A leucine in the C-terminal strand is the landmark of this site on a GntR family transcriptional regulator from Micromonospora: the starting design, a 68-residue minibinder, both pairs with its backbone and leans against it. Every structure and binding effect described here is computed, not measured.

Target sequence: MIDFRAERAVYQQLADLLREEIASGRIGPGELLPSSKRLEQEHGVSRETVRRALAVLRGEGLIVTEPSYGTRVRVAEERKRVSVPRGASVISRPATAAEREQLDIPLGGHVLVVMVGGRVRGPVHAADRTELTTA

Starting binder: QKNYAYARVLDDGTIIINLDKVTFPRLEVVYVPSDDPDYLLLIIARRDPKTGERRVTVDPVRKEDLEQ

This is the structural model for those sequences.
Amino acid sequence: MIDFRAERAVYQQLADLLREEIASGRIGPGELLPSSKRLEQEHGVSRETVRRALAVLRGEGLIVTEPSYGTRVRVAEERKRVSVPRGASVISRPATAAEREQLDIPLGGHVLVVMVGGRVRGPVHAADRTELTTA
Amino acid sequence: QKNYAYARVLDDGTIIINLDKVTFPRLEVVYVPSDDPDYLLLIIARRDPKTGERRVTVDPVRKEDLEQ
């Protein structure tokens, strides 16, 4: 699986493998990743390689590390699914002050706006509580 | 400005997302510029390979939280 002769760095390849395990659901939300030692042994890689691969996944928000409890796939809060019509676009932009108050959006938060035929369709949505999906 | 097939980033921090252009197999995780220099926007785009359903989330992430 890992190709030590490839130009892509070994830690990036390890991150790719683990990302696929998460995306496929083989390691589900809240489940532990294999220990660093096990990853070293299983893939024939150094501790530093494992550390770097996990840092990639942590920066992507896919995993969390808890002292004394290990590394787990992050449990995302349930989001409201918003169905986006075929051919539509969605605008992500900073929320206005009024939207922050009305929708309880923290400073710096975004809203999502569904656009159909160049026109707004439906309400604005709080990005941090929304998952866009195809109709 | 940096563009992906499914996400166009404008100079003012606005992102235009087209879910129809999410064609890759399963998952893509992308950081794009935000209007706030202390933040990036994390776009997670995924596609269910069995049904073709596409899902996208957008979250601001502080840059300092990524440097670990």
């Amino acid at each position: 699986m890992i190709d030590f002769r490839a130009e892509r760095a070994v830690y990036q390849q390890l991150a790719d493998l683990l990302r696929e395990e998460i995306a496929s659901g083989r390691i589900g939300p809240g489940e532990l990743l294999p220990s660093s030692k096990r990853l070293e042994q299983e893939h024939g890689v150094s501790r530093e390689t494992v550390r770097r691969a996990l840092a990639v996944l942590r920066g992507e928000g896919l995993i969390v590390t808890e002292p004394s409890y290990g590394t787990r796939v992050r449990v995302a809060e349930e989001r409201k699914r918003v169905s986006v019509p075929r051919g539509a676009s969605v605008i992500s932009r900073p929320a206005t002050a009024a939207e922050r108050e009305q929708l309880d959006i923290p400073l710096g938060g975004h809203v999502l706006v569904v656009m159909v035929g160049g026109r707004v369709r439906g309400p604005v949505h709080a990005a941090d509580r929304t998952e866009l999906t195809t109709a | 400005q940096k563009n992906y097939a499914y996400a166009r980033v404008l100079d003012d921090g606005t992102i235009i997302i087209n879910l129809d252009k999410v064609t890759f197999p399963r998952l893509e995780v992308v950081y794009v510029p935000s209007d706030d220099p202390d933040y990036l926007l994390l776009i997670i785009a995924r596609r269910d390979p069995k049904t073709g359903e596409r899902r996208v989330t957008v979250d601001p992430v502080r840059k300092e939280d990524l440097e670990q």

That leucine is target Leu132. Binder strand 5 pairs with it and with target Thr134, while binder strand 2 pairs with target Val90 and Ser92. All edits are in the binder, and each step is built on, and compared with, the best design so far.

Step 1 makes Arg26Gln in a loop and Arg54Trp and Arg55Asn in strand 5. Arg26 forms a salt bridge with target Glu20, Arg54 pairs with target Thr134, and Arg55 lies against target Glu131. Once this variant is adopted, the binder is predicted to bind far more loosely. No reliable complex emerges, so the cause is unclear, though removing three positive charges may contribute.

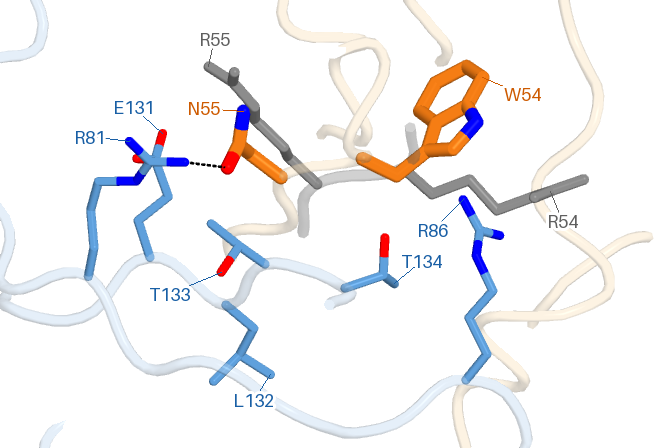
Arg54Trp and Arg55Asn near target Glu131 and Thr134, with old side chains gray, new ones orange and target residues blue. Here and below, any dashes link polar atoms that lie close in one sampled model; the text counts only contacts that most of the models share.

Step 2 makes Ile15Val, Ile17Leu and Thr23Asp. The isoleucines pair with target Ser92 and Val90, respectively; loop residue Thr23 has no stable contact. These edits greatly strengthen predicted binding and are carried forward. The pairing remains, and Leu17 now also packs against target Val90. Leucine, branching farther from the backbone, may fit better, although no edit is tested alone.

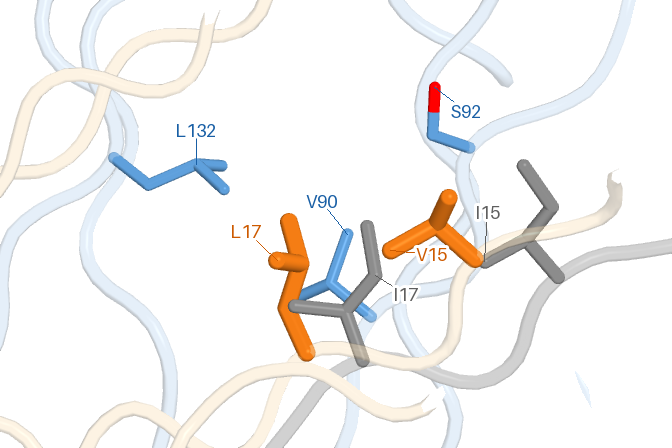
Ile17Leu and Ile15Val beside target Val90, Ser92 and Leu132.

Step 3 makes Val58Leu, Asp59Asn and Gln68Arg. In strand 5, Val58 touches target Leu112 and Asp59 forms a salt bridge with target Arg79; terminal Gln68 is free. Introducing these edits is expected to lower binding. Leu58 keeps its partner, but Asn59 offers target Arg79 only a neutral hydrogen bond, so the lost charge pair is a plausible cost.

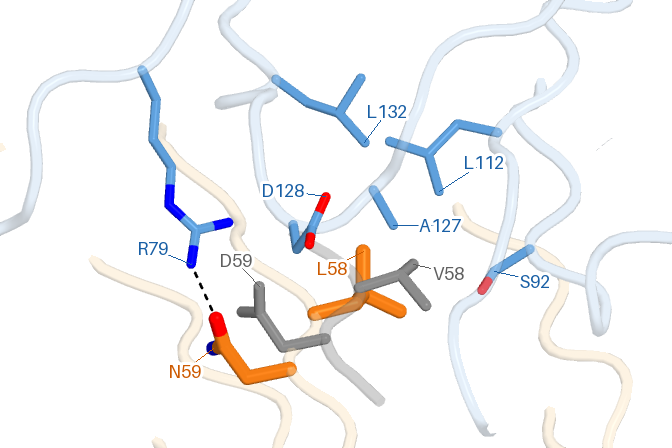
Val58Leu and Asp59Asn with target Leu112 and Arg79.

Step 4 makes Tyr31Phe, Arg54Thr and Val56Ser. Tyr31 in strand 3 has no lasting contact, while Arg54 and Val56 pair with target Thr134 and Leu132. In this variant, the binder's modelled hold is far weaker. The pairing survives, but the binder shifts, and position 54 loses its packing against target Thr134 and its hydrogen bond to target Ala135. Smaller polar side chains may support this strand poorly.

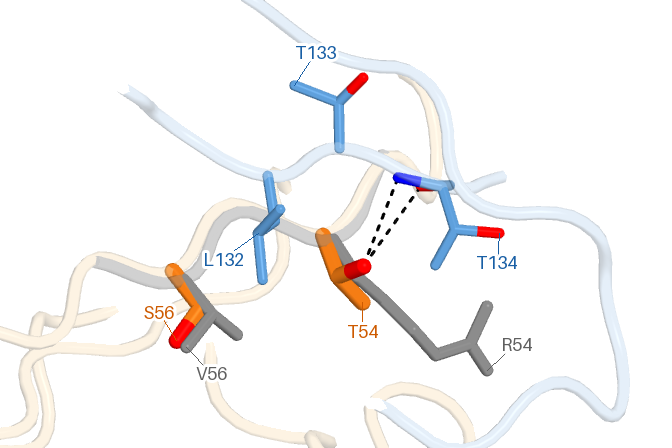
Arg54Thr and Val56Ser along target Leu132 to Thr134, with the old binder laid onto the new pose.

Step 5 makes Leu41Phe, Arg55Gln, Thr57Val and Gln68Ala. Leu41 in strand 4 touches target His110, Arg55 forms a salt bridge with target Glu131, Thr57 meets target Arg79 and Glu131, and Gln68 is free. Predicted engagement of the target wanes sharply. The salt bridge goes, the pose moves, and binder Val58 leaves target Leu112. Added bulk at 41 or lost polarity beside charged partners could be responsible.

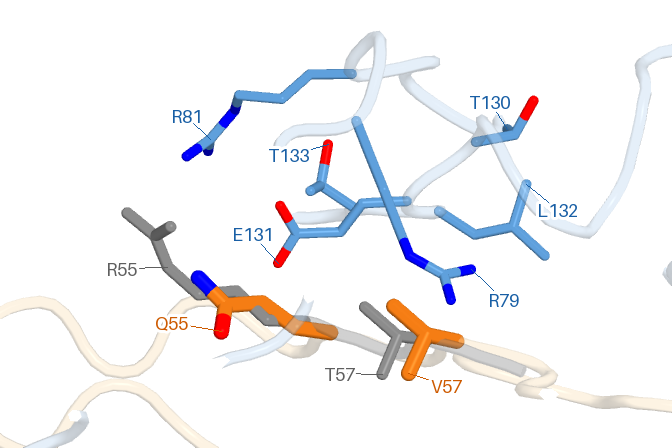
Arg55Gln and Thr57Val near target Arg79 and Glu131, with the old binder laid onto the new pose.

Step 6 makes Leu17Ala, Asp20Ser and Leu40Gln. Leu17 rests on target Val90, loop residue Asp20 hydrogen-bonds to the backbone of target Gly87, and Leu40 in strand 4 has no stable partner. With this variant adopted, the binder is predicted to bind far more loosely. Ala17 keeps only its backbone pairing and Ser20 loses the hydrogen bond, probably loosening this end of the interface.

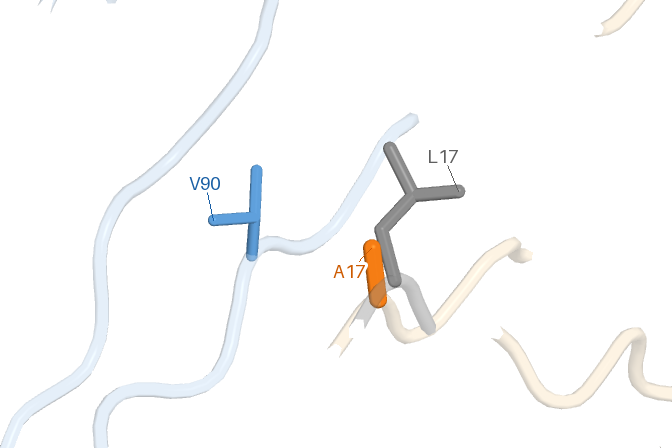
Leu17Ala opposite target Val90, with the old binder laid onto the new pose.

Step 7 makes Val15Ile, Glu28Thr and Tyr39Phe. Val15 pairs with target Ser92; the others, in strands 3 and 4, make no lasting contact. These edits greatly weaken computed binding. Contacts at the edited positions are unchanged and do not explain the drop, although both this result and step 2 fit a preference for valine at 15.

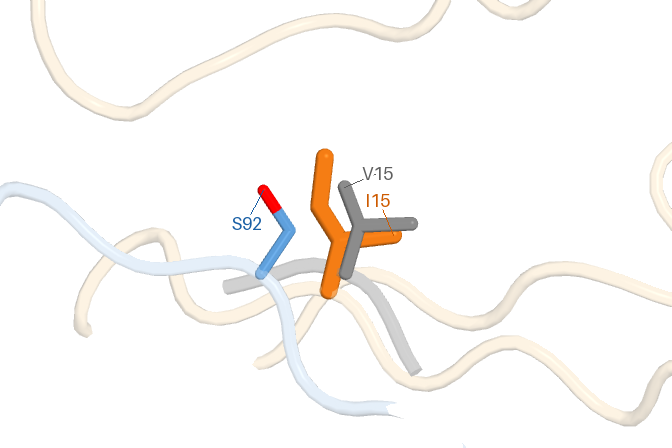
Val15Ile opposite target Ser92, with the old binder laid onto the new pose.

Step 8 makes Val29Ile in strand 3, Tyr39Phe, and Pro60Ala in strand 5. Of the old residues, only Pro60 has a regular partner, target His110. Introducing these edits is expected to raise binding, and they are kept. Ile29 reaches target Glu60 and Leu62, Phe39 settles against target Gly108, and Ala60 only grazes that loop. The added nonpolar packing may account for the gain.

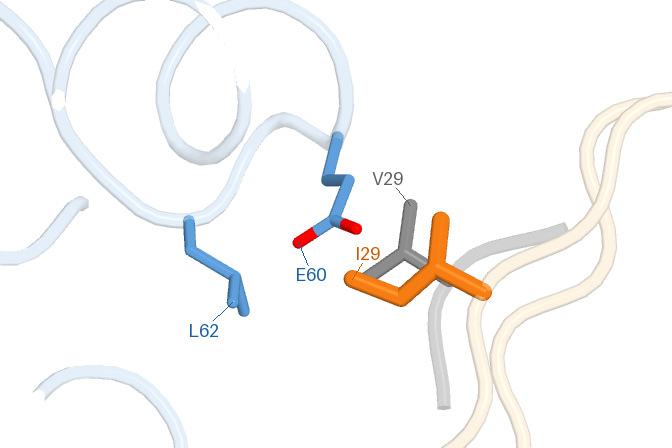
Val29Ile with target Glu60 and Leu62, with the old binder laid onto the new pose.

Step 9 makes Ile16Val, Leu17Tyr, Arg46Leu and Val58Thr. Ile16, Leu17 and Val58 touch target Ile91, Val90 and Leu112, respectively, and Arg46 in strand 4 forms a salt bridge with target Glu131. In this variant, the predicted hold is far weaker. There is no dependable pose to inspect, but hydroxyl groups may suit these nonpolar contacts poorly.

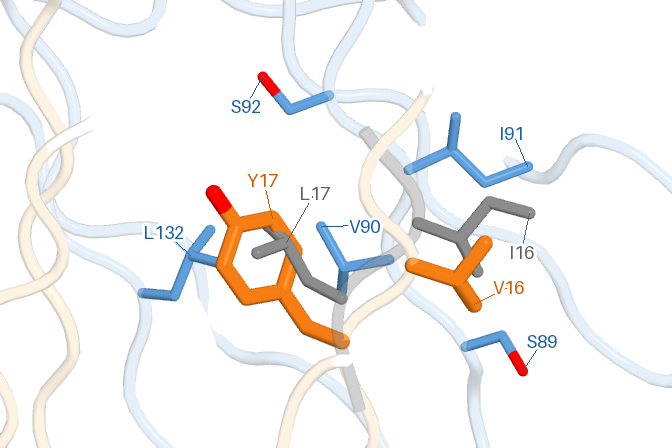
Leu17Tyr and Ile16Val near target Val90 and Ile91.

Step 10 makes Ile16Gln, Leu41Met, Arg46Pro and Val56Trp. The old residues meet target Ile91, His110, Glu131 and Leu132, in that order. Computed engagement wanes steeply, and the binder cannot be placed with confidence. Proline, lacking a backbone hydrogen-bond donor, may disrupt strand 4, and tryptophan may crowd the strand pairing.

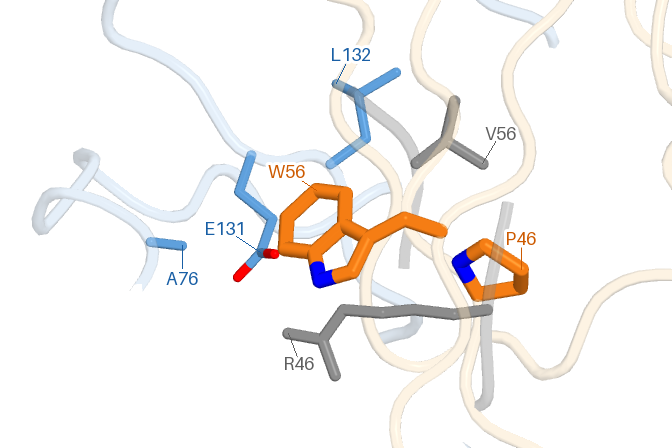
Val56Trp and Arg46Pro near target Glu131 and Leu132, with the variant laid onto the earlier pose.

Step 11 makes Leu17Phe, Ile29Met, Arg46Ala and Glu53Leu. Leu17 touches target Val90, Ile29 target Glu60 and Leu62, and Arg46 target Glu131; Glu53 in strand 5 skims target Thr133 and Thr134. Once these edits are in place, the binder is predicted to bind more loosely. Phe17 keeps its contacts and Leu53 packs against target Thr133, but Met29 misses target Leu62 and Ala46 cannot form the salt bridge. The losses may outweigh the gains.

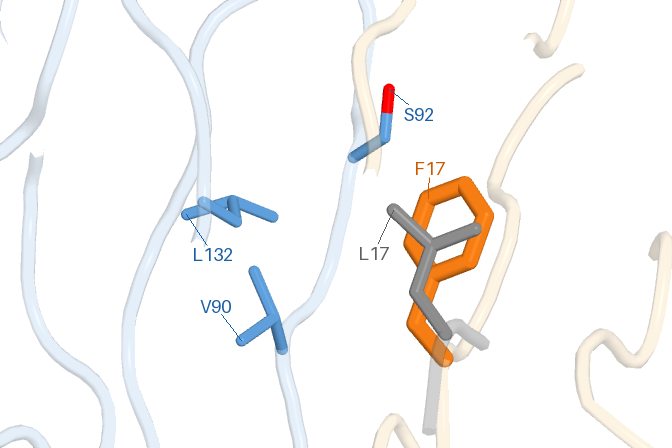
Leu17Phe beside target Val90, Ser92 and Leu132.

Step 12 makes the loop edits Arg26Lys, Leu27Pro, Asp35Gly and Asp36His. Arg26 forms a salt bridge with target Glu20, Leu27 touches target Ala23, Asp35 touches target Pro94, and Asp36 is free. The edits strengthen predicted binding and are carried forward. The first three positions lose their contacts, while His36 meets target Leu107. The pose shifts, bringing binder Leu19 onto target Val84 and the backbone of binder Ser34 into a hydrogen bond with target His110. This reseating may be worth more than the contacts given up.

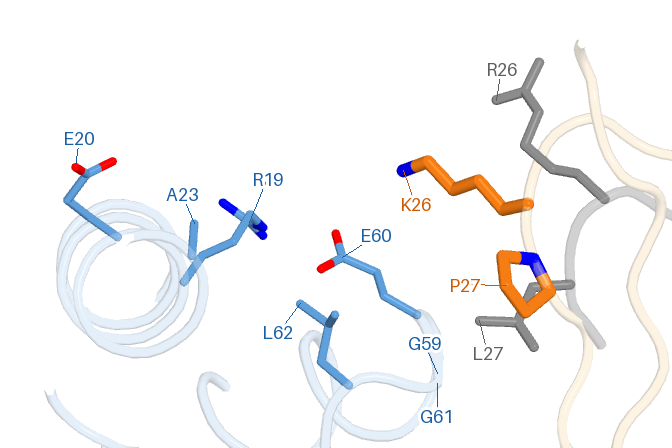
Leu27Pro and Arg26Lys with target Arg19, Glu20 and Ala23.

Step 13 makes Val15Glu, Leu19Ala, Asp65Ala and Glu67Lys. Val15 pairs with target Ser92, and loop residue Leu19 nestles among target Val84, Leu132, Thr133 and Thr134. In the tail, Asp65 touches target Pro67 and Glu67 is free. Introducing these edits is expected to lower binding greatly. Strand 2 slips in register, so binder Thr14 and Ile16 now pair with target Ser92 and Val90. Losing the leucine anchor or adding a charge at 15 could drive the slip.

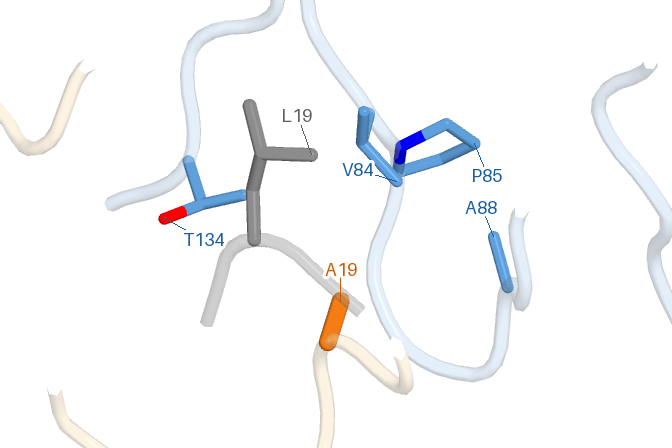
Leu19Ala near target Val84, Ala88 and Thr134, with the old binder laid onto the new pose.

Step 14 makes Thr14Val, Asn18Asp and Lys26Ala. Thr14 in strand 2 brushes target Ile91 to Arg93, loop residue Asn18 brushes target Ala88 and Ser89, and Lys26 is free. The modelled hold is essentially unchanged, and the edits are not kept. The new residues remain peripheral, which probably explains the tolerance.

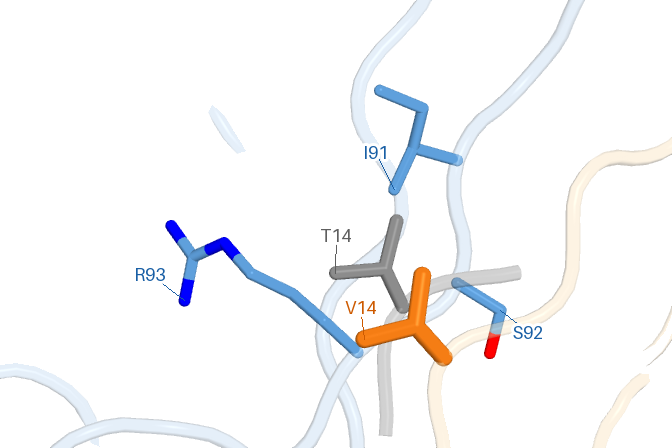
Thr14Val beside target Ile91, Ser92 and Arg93.

Step 15 makes Glu53Gln, Arg55Glu and Leu66Ala. Glu53 rests on target Thr133, Arg55 bridges to target Glu131 close to target Arg81, and Leu66 in the tail grazes target Thr65. Predicted engagement persists about unchanged, so the best design so far stands. Gln53 keeps its contact. Glu55 loses the salt bridge and faces a like charge, perhaps offset by relief of the repulsion from target Arg81.

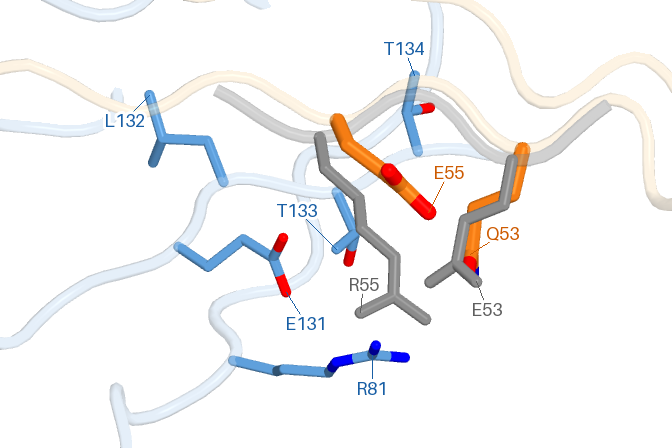
Arg55Glu and Glu53Gln near target Arg81, Glu131 and Thr133.

Step 16 makes Asn18Asp, Pro27Lys, Arg55Lys and Glu67Leu. Only Arg55, bridging to target Glu131, has a firm contact; the others sit in loops. With these edits, the binder is predicted to bind much as before, and none is retained. Lys55 still lies against target Glu131 without the salt bridge, again suggesting that this bridge adds little.

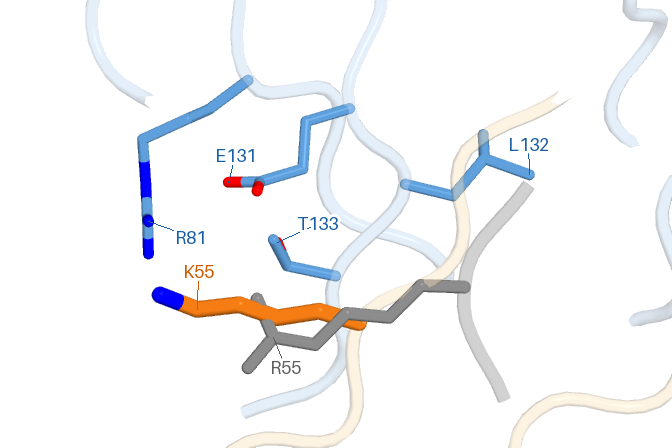
Arg55Lys with target Arg81 and Glu131.

Step 17 makes Ile16Val, Arg55Phe, Asp65Thr and Glu67Ile. The first three old residues touch target Ile91, Glu131 and Pro67, respectively, and Glu67 is free. The edits leave computed binding roughly as is and are set aside. Val16 still reaches target Ile91, and Phe55 spreads over target Arg81, Glu131 and Thr133, so packing may stand in for charge pairing. The tail rearranges, with the Ile67 backbone bonding to target Tyr11.

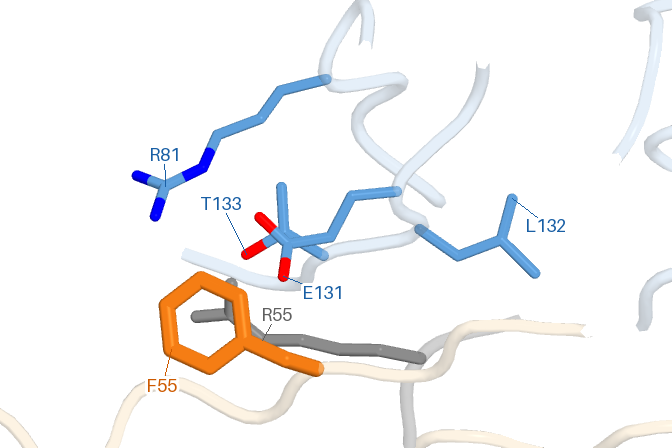
Arg55Phe with target Arg81, Glu131 and Thr133.

Step 18 makes Val15His, Asp20Ser, Arg54Thr and Thr57His. Val15 and Arg54 pair with target Ser92 and Thr134, Asp20 bonds to target Gly87, and Thr57 touches target Arg79 and Glu131. Introducing these edits is expected to lower binding. The pairing holds and His57 gains a hydrogen bond to target Glu131, but Ser20 loses its contact and binder Leu19 leaves target Thr133. As in step 6, a looser loop is a possible cause.

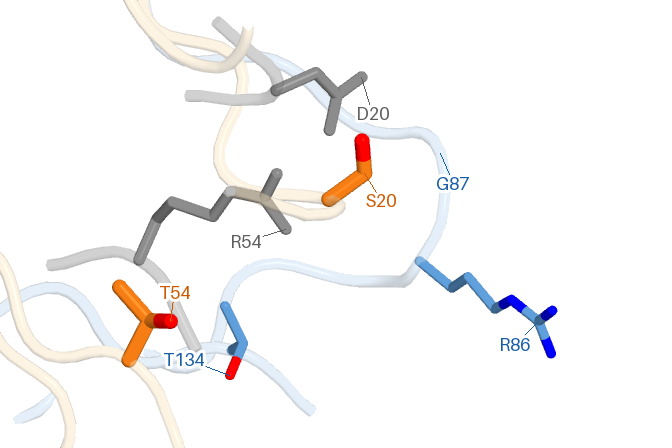
Arg54Thr and Asp20Ser near target Arg86, Gly87 and Thr134.

The best design overall is that of step 12, predicted to bind far better than the start, with a confidently modelled interface. It carries Ile15Val, Ile17Leu and Thr23Asp from step 2; Val29Ile, Tyr39Phe and Pro60Ala from step 8; and Arg26Lys, Leu27Pro, Asp35Gly and Asp36His.

Final binder: QKNYAYARVLDDGTVILNLDKVDFPKPEIVYVPSGHPDFLLLIIARRDPKTGERRVTVDAVRKEDLEQ

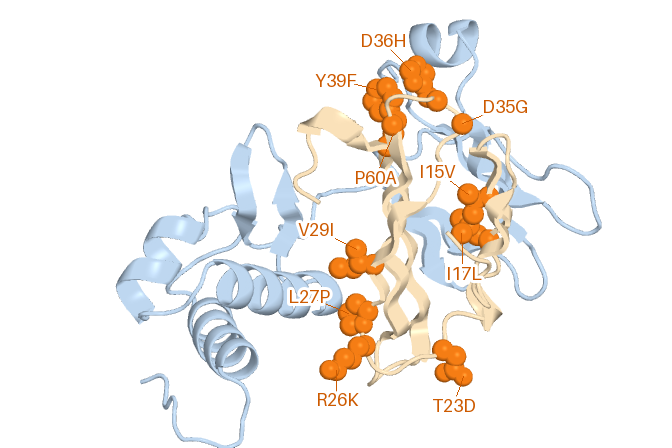
The whole final complex, target pale blue and binder pale orange, with side chains that differ from the start as orange spheres.

The predictions favor a binder that pairs with both target strands: positions 15 and 17 with target Ser92 and Val90, and 54 and 56 with target Thr134 and Leu132. Since edits come in groups, side-chain preferences are inferences. Medium-sized nonpolar residues appear to suit the center, namely binder Val15, Leu17, Leu19, Val56 and Val58, while binder His36, Phe39 and Leu41 cover the target stretch from Leu107 to His110. At the polar edges, the predictions favor keeping Asp20 for target Gly87, Asp59 for target Arg79, and arginine at 54.

Binder position 55 accepts either charge or an aromatic ring in the final design, and peripheral positions 14, 18 and 67 are also tolerant. The changes to avoid, on these predictions, are shrinking Leu17 or Leu19, placing polar or bulky residues at 15, 17, 56 or 58, removing the carboxylate at 20 or 59, and putting proline into strand 4.